# Mutational analysis of a minibinder against a Thermoplasmata methyltransferase domain

The target was a methyltransferase type 11 domain-containing protein from Thermoplasmata, with the sequence: MTYDDFFATSFGAEILEKEARYLAGCMCGTTVISIGCGTGIIEAEIERMAPVTIIGVERDDAMIERAKERIAVVKADAENLPFRDGCAHTVMFVTSLEFMENVGKALTEAHRVLGEKGTICAVMLNTASSYFRERYDKGGYLRKHIRHINVGEIERIMAQRFSIRREDISGIAVGISGKRRG

The site comprised several strands and the adjoining loops and helical surface. It was approached by a three-helix minibinder of 68 residues, initially: SEERLELFAEILKRRLAMFPREEDDGNEEARRSRRELEQQEKEMIERYISAEDAERVVEEAAAEVEAQ

The predicted pose of the binder on its target:
């Protein structure tokens, strides 16, 4: 079952809607960068819900080929974004932070591209959930690629640069959103 | 329609404005990424208009952003 096939199921469609609603609710302004956008399926749902302009960032060519059918996307490394300082109202990470080699550098770049009152919104896998443990133990994409299973560690790194709050979105996903510091 | 093209161009300009200006030195990766986006948007709109018209719309949007 592919990532996109999951969202075609009734359970996956509920998760997609909940995550998209959370992100749309915590975003500010109209210019949005989504870092590690994958196939762009959640970002496309957000663009249907809200009057925002999203650019996705992804480094995997296969993901980009799928994503550009849905959203504007550029190939780039999260640690070196191709955007000018202060250009975005919102930066999103949609199930992407836990897969990054250097979360600190990615968050530094997110901080750089955000305006003074810019918003960060993140959705991460709830690695404490039985749903995650079952999928992780079965192997596949999650086990091969996830780099960080401690959400609290990522939250702590985010807190260095952003004034944030955490909330449970769905039992299988955690939302962390906040404002740019300084 | 003409209204759709105007909306497309406006959204494209908003996206292009997020990149450094062409005149800013030392940002070859940003230039490549901006060109990649321009090409992607050109290919998207070519579904609805001629390739010649699509290129003109994208080039005009890019030039307008650069002039700002």
């Amino acid at each position: 079952m592919t990532y996109d096939d999951f969202f075609a199921t009734s359970f996956g469609a509920e998760i997609l809607e909940k995550e998209a609603r959370y992100l749309a609710g915590c975003m500010c302004g109209t210019t949005v960068i989504s870092i590690g956008c994958g196939t762009g399926i959640i970002e496309a749902e957000i663009e249907r819900m809200a009057p925002v302009t999203i650019i996705g960032v992804e480094r995997d060519d296969a993901m980009i080929e799928r994503a550009k059918e849905r959203i504007a996307v550029v190939k780039a490394d999260a640690e070196n974004l191709p955007f000018r300082d202060g250009c975005a109202h919102t930066v999103m990470f949609v199930t992407s932070l836990e897969f990054m080699e250097n979360v600190g550098k990615a968050l530094t770049e997110a901080h750089r591209v955000l305006g003074e009152k810019g918003t960060i919104c993140a959705v991460m896998l709830n690695t404490a959930s039985s749903y995650f443990r079952e999928r992780y133990d079965k192997g596949g994409y999650l086990r091969k690629h996830i780099r960080h299973i401690n959400v609290g560690e990522i939250e702590r790194i985010m807190a260095q640069r952003f004034s944030i709050r955490r909330e449970d979105i769905s039992g299988i996903a955690v939302g962390i959103s906040g404002k740019r510091r300084g | 329609s003409e209204e759709r093209l105007e909306l497309f161009a406006e959204i494209l300009k908003r996206r292009l404005a997020m990149f450094p200006r062409e005149e800013d030195d030392g940002n070859e990766e940003a230039r490549r990424s901006r060109r990649e986006l321009e090409q992607q948007e050109k290919e998207m709109i070519e579904r609805y208009i001629s390739a010649e018209d699509a290129e003109r719309v994208v080039e005009e949007a890019a030039a307008e952003v650069e002039a700002q």

Binder M18 and F19, where helix 1 gave way to a loop, covered a hydrophobic patch formed by target I33, I55, P82, F83 and C87. Binder helix 2 ran from target P82 past A72 to K68.

All structures and outcomes described here were computed, and none was measured. Each mutant was made from and compared with the reference, the best design up to that point. Mutations always refer to the binder, and target residues are identified as such.

## 1. M18Y/F19E/A30L

M18 and F19 lay on the hydrophobic patch, and A30 in helix 2 rested against target P82. Replacing them together was strongly disfavored by the calculation. No reliable binding mode emerged, plausibly because glutamate brought a charge onto a nonpolar surface, although the enlarged residues at 18 and 30 could have contributed.

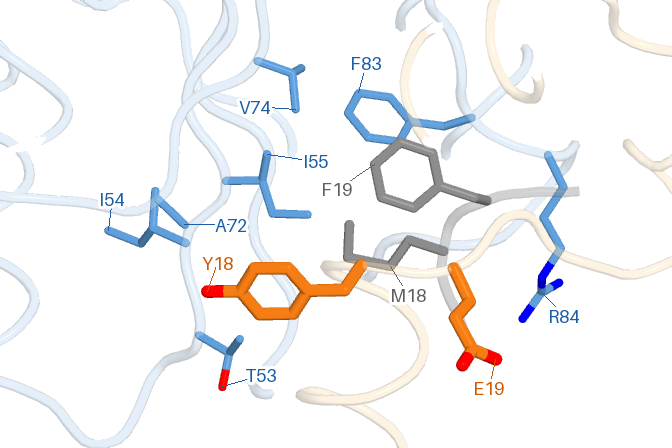
M18Y and F19E overlaid on the reference pose near target I55 and F83, with old side chains gray, new ones orange and target residues blue. These views use one predicted model apiece and draw its polar contacts as dashes; a bond that most other predictions lack is treated as absent in the text.

## 2. R14H/F19Y/Q40L

Besides F19, this mutant altered R14, which grazed target T53 from helix 1, and Q40 in helix 2, which contacted target K68 and hydrogen-bonded to the target V73 backbone. It was computed to be highly unfavorable, and its placement was uncertain. Leucine cannot form glutamine's side-chain hydrogen bond, and the tyrosine hydroxyl may have been costly to bury.

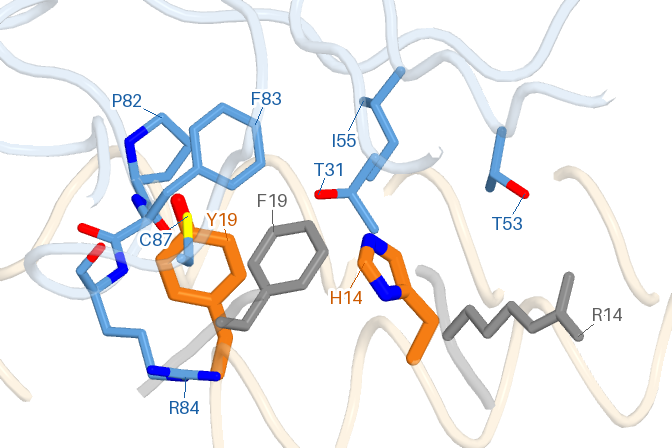
F19Y and R14H overlaid on the reference pose beside target T53, I55 and F83.

## 3. Q40W/E41R

Q40 was replaced along with its neighbor E41, which lightly touched target A72. The calculation heavily disfavored the pair and yielded no trustworthy complex. Tryptophan may have been too bulky for the space where glutamine reached the target backbone, but the charge reversal was not tested separately.

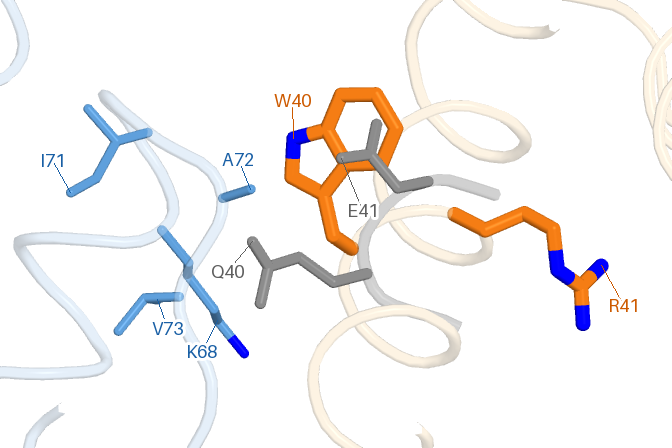
Q40W and E41R on the reference pose, with target K68, A72 and V73.

## 4. L37E/E41D

L37 in helix 2 sat against target A72, which E41 only brushed. Their replacement was computed to be very unfavorable, leaving no dependable pose. A likely cause was the cost of stripping water from a carboxylate where leucine had made a nonpolar contact.

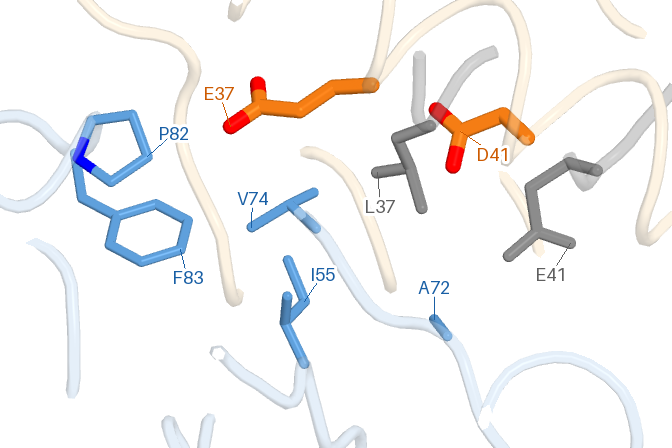
L37E and E41D on the reference pose, near target I55, A72 and V74.

## 5. F19E/E36D

F19 contacted target I55, P82 and F83, whereas E36 in helix 2 scarcely reached target K75. This mutant was sharply disfavored by the calculation and could not be placed with confidence. As in mutant 1, suspicion fell on exchanging an aromatic ring for an acid.

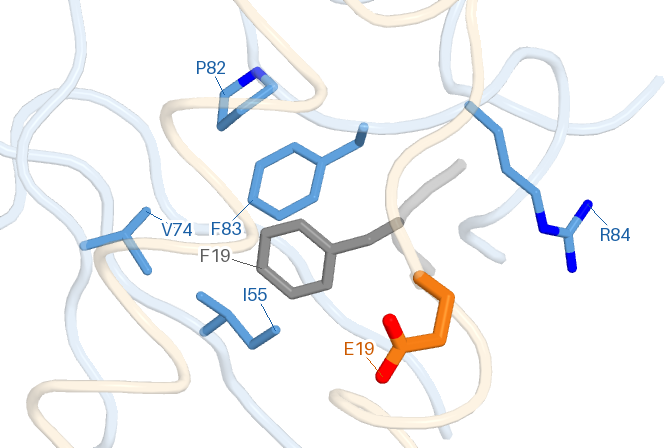
F19E overlaid on the reference pose among target I55, P82 and F83.

## 6. I11R/E55K

I11 in helix 1 skimmed target T53, and E55 in helix 3 had no persistent target contact. The pair was favored by the calculation and became the reference. R11 made only marginal contacts with target E47, V52 and T53. Added positive charge near target E47 may have helped, but the contacts did not clearly explain the gain.

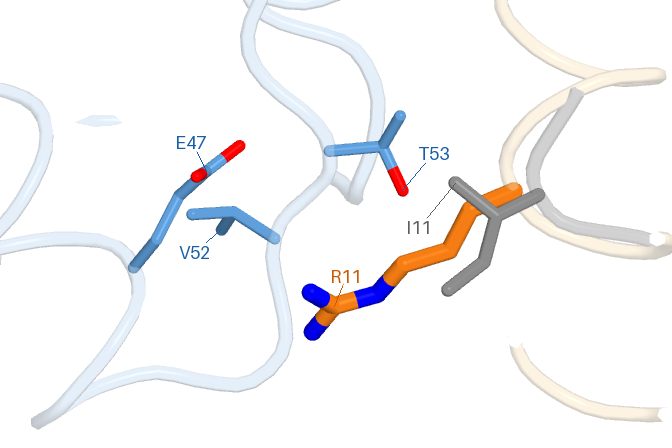
I11R beside target E47, V52 and T53.

## 7. R15L/M18F/Q40L

R15 in helix 1 formed a salt bridge with target E47 and a hydrogen bond to the target I54 backbone. M18 lay against target T31, I55 and C87, and Q40 still bonded to target V73. Changing all three was computed to be strongly unfavorable. No convincing pose remained, perhaps because the leucines removed polar anchors from both helices.

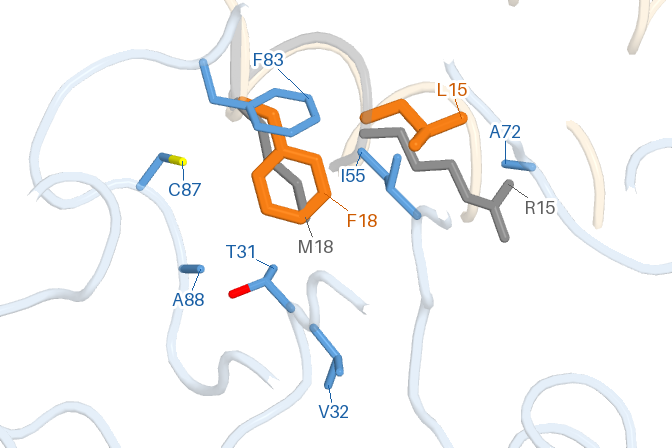
M18F and R15L with target T31, I55, A72 and C87.

## 8. A17V/M44Q

The backbone of A17 in helix 1 hydrogen-bonded to target R84, while M44 in helix 2 grazed target K68 and E69. The calculation disfavored this mutant by a wide margin, leaving its orientation unresolved. Valine, a β-branched residue less suited to helices than alanine, may have disturbed the end of helix 1.

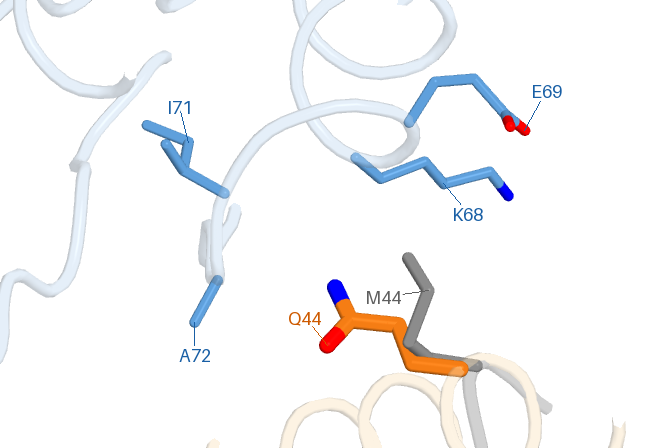
M44Q on the reference pose, next to target K68 and E69.

## 9. S33A/E60R

S33 in helix 2 touched target P82, and E60 in helix 3 made no lasting contact. The mutations were computed to be roughly neutral and were not retained. A33 still met target P82, suggesting that the serine hydroxyl was dispensable.

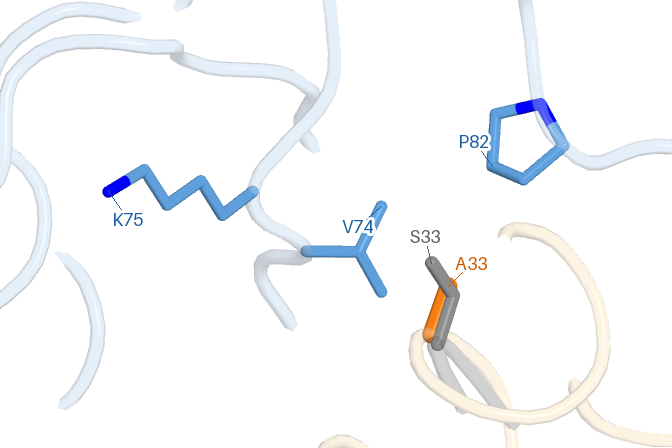
S33A near target V74, K75 and P82.

## 10. P20E/S33F/E41D

Loop residue P20 rested on target F83 and R84, S33 adjoined target P82, and E41 was peripheral. This combination was heavily disfavored by the calculation, with no reliable complex. Losing proline may have loosened the loop, and phenylalanine may have crowded position 33.

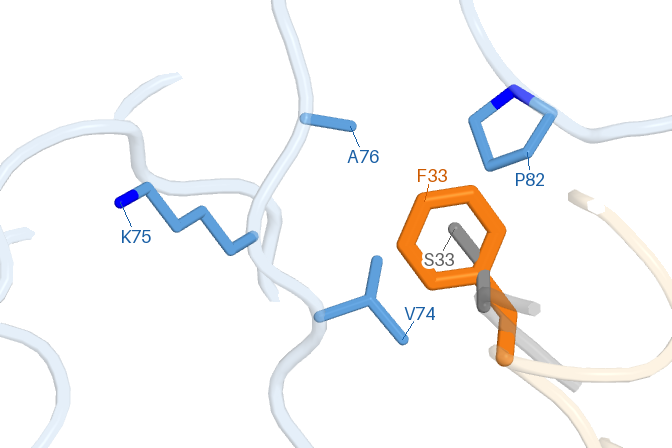
S33F with target V74, K75, A76 and P82.

## 11. R15N/P20W/E29G

Here R15, the partner of target E47, changed together with P20 and with E29, a helix 2 residue lacking stable target contacts. The result was computed to be highly unfavorable. W20 lay along target P82, F83 and R84 and made hydrogen bonds to the target backbone, but N15 only contacted target I55. These gains apparently could not offset the loss of arginine's polar interactions or the flexibility of glycine in a helix.

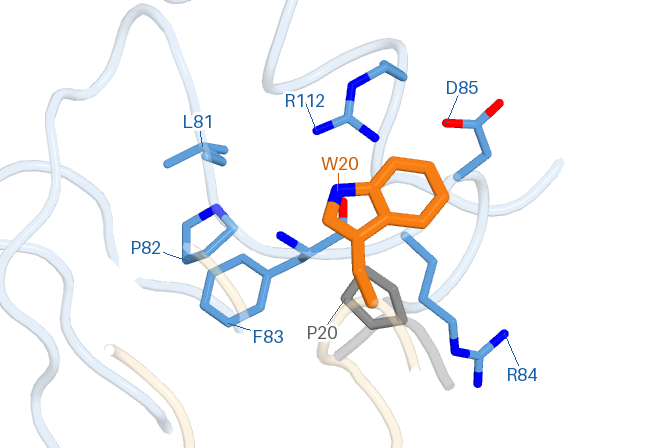
P20W alongside target P82, F83 and R84.

## 12. A17R/F19L/S33R

A17, F19 and S33 all engaged the target loop spanning P82 to R84. The calculation disfavored their replacement. R17 kept its backbone bond and R33 gained a hydrogen bond to the target K75 backbone, yet L19 retained only target F83. Packing shifted along helix 2, and binder R21 approached target R84. Poorer coverage of the patch and charge repulsion were both plausible causes.

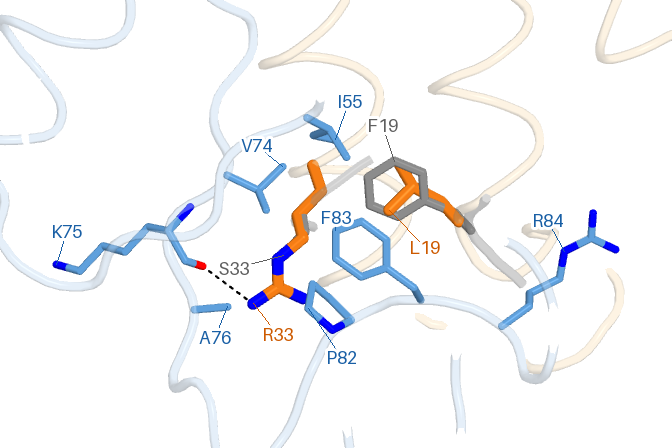
F19L and S33R with target I55, K75, P82 and F83.

## 13. M18F/E23K/M44I

M18 contacted target T31, I55 and C87, loop residue E23 had no regular partner, and M44 brushed target K68 and E69. This mutant was computed to be favorable and became the reference.

F18 preserved methionine's contacts, including the backbone bond to target R84, and extended to target V32, I33, T53 and F83. Binder S33 and L37 gained target V74, and E36 bonded to the target K75 backbone, although R15 lost its salt bridge and hydrogen bond. Since K23 and I44 made no sustained contact, better filling of the patch by the ring was the likeliest explanation, though it was not isolated. The outcome of mutant 7 thus probably reflected its leucines.

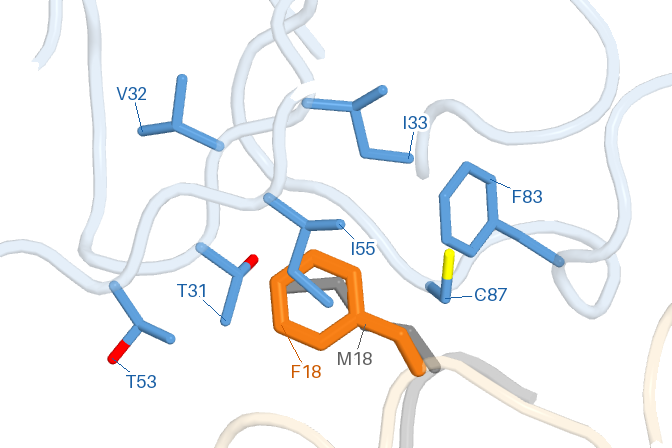
M18F among target T31, V32, I33, T53, I55, F83 and C87.

## 14. R15M/Q40H

R15 now simply leaned on target A72, while Q40 retained target K68 and V73. The pair was disfavored by the calculation. M15 preserved the contact with target A72, but H40 bonded to the backbone of target K68 instead of V73. F18 lost target T53 and F19 lost target I55, suggesting a shift that new contacts elsewhere did not repay.

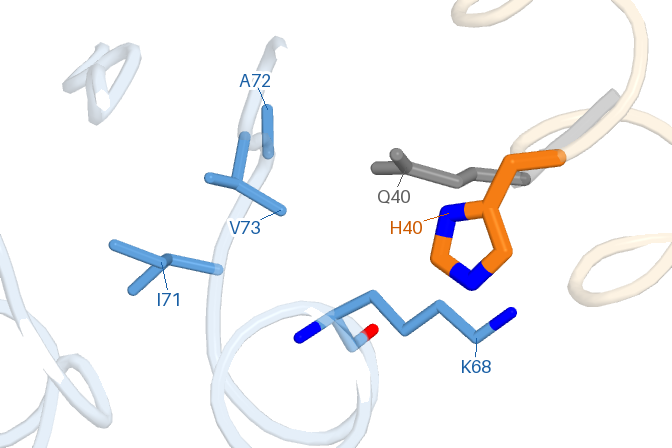
Q40H beside target K68, A72 and V73.

## 15. R14F/E36D/R47K

In the reference, R14 hydrogen-bonded to target T53 and E36 to target K75, while R47 in helix 2 formed a salt bridge with target E69. The mutant was computed to be very unfavorable. F14 spread over target T53, I54, I55 and A72, and D36 kept its bond, but K47 lost the bridge. F18 also lost target V32 and T53, and binder E10 neared target E47. The new ring may have competed with F18 while the electrostatics deteriorated.

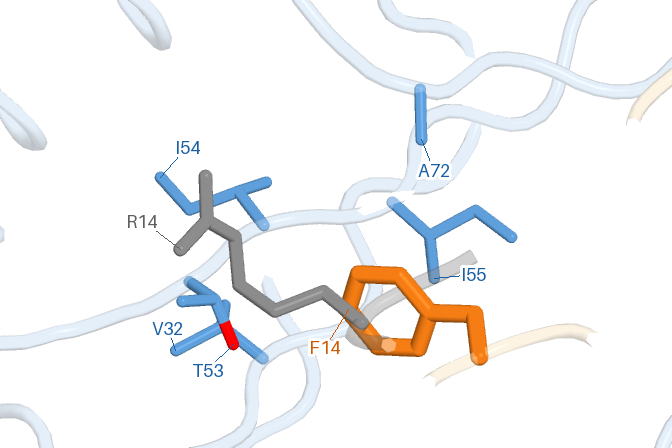
R14F near target T53, I55 and A72, with the old binder overlaid on the new pose.

## 16. R14I/F19W/P20R

R14 bonded to target T53, F19 covered the patch, and P20 adjoined target R84. The calculation strongly disfavored these substitutions and found no credible pose. Possible reasons included a lost hydrogen bond, an oversized ring and repulsion between R20 and target R84.

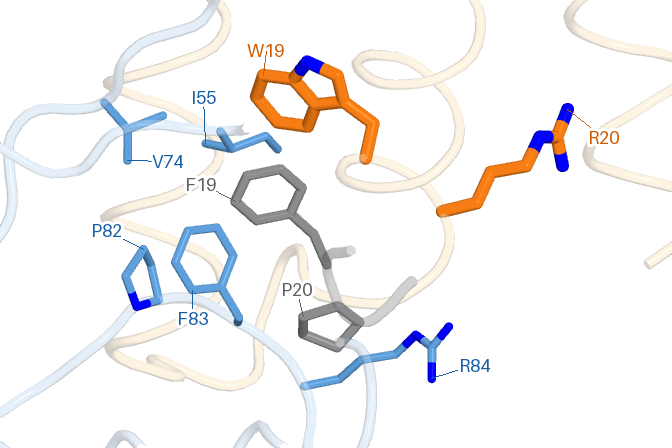
F19W and P20R on the reference pose, with target P82, F83 and R84.

## 17. R15H/P20Q

R15 lay against target A72 and P20 against target R84. Exchanging them was computed to be highly unfavorable, and the binding mode became uncertain. Loss of loop rigidity would fit every P20 replacement, although each came with other mutations.

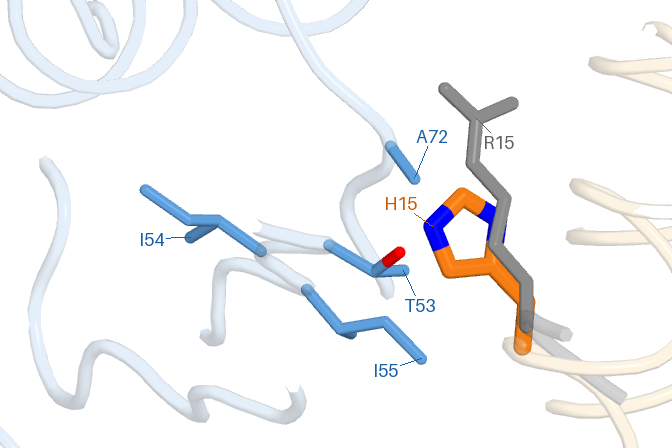
R15H near target T53, I54, I55 and A72.

## The final design and the preferences of the site

The best design overall was mutant 13, carrying I11R/M18F/E23K/M44I/E55K relative to the start: SEERLELFAERLKRRLAFFPREKDDGNEEARRSRRELEQQEKEIIERYISAEDAKRVVEEAAAEVEAQ

It was favored over the starting design by the calculation, and its interface was predicted with confidence.

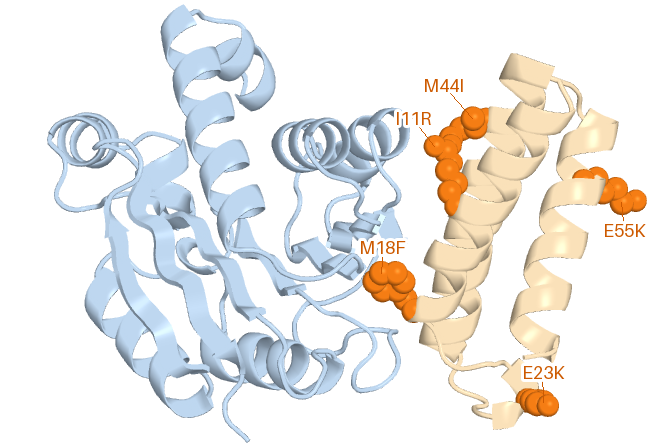
The final complex, with the target pale blue, the binder pale orange and side chains differing from the start as orange spheres.

Because no mutation was tested alone, positional preferences remained inferences. The predictions favored a hydrophobic center, with phenylalanines at binder positions 18 and 19 over target I55 and F83, and leucine at 37 against target I55, A72 and V74. Around it, they favored alanine at 17 and proline at 20, supporting the backbone contacts with target R84, and a small residue, serine or alanine, at 33. At the rim, binder R14, E36 and Q40 supplied hydrogen bonds, R15 rested on target A72, and R47 paired with target E69.

The predictions argued against combinations that put acids at 19 or 37, resized F19, added bulk at 33, or replaced R15, P20 or Q40. Overall, they favored filling the nonpolar patch while preserving the proline-containing loop and the long polar side chains around it.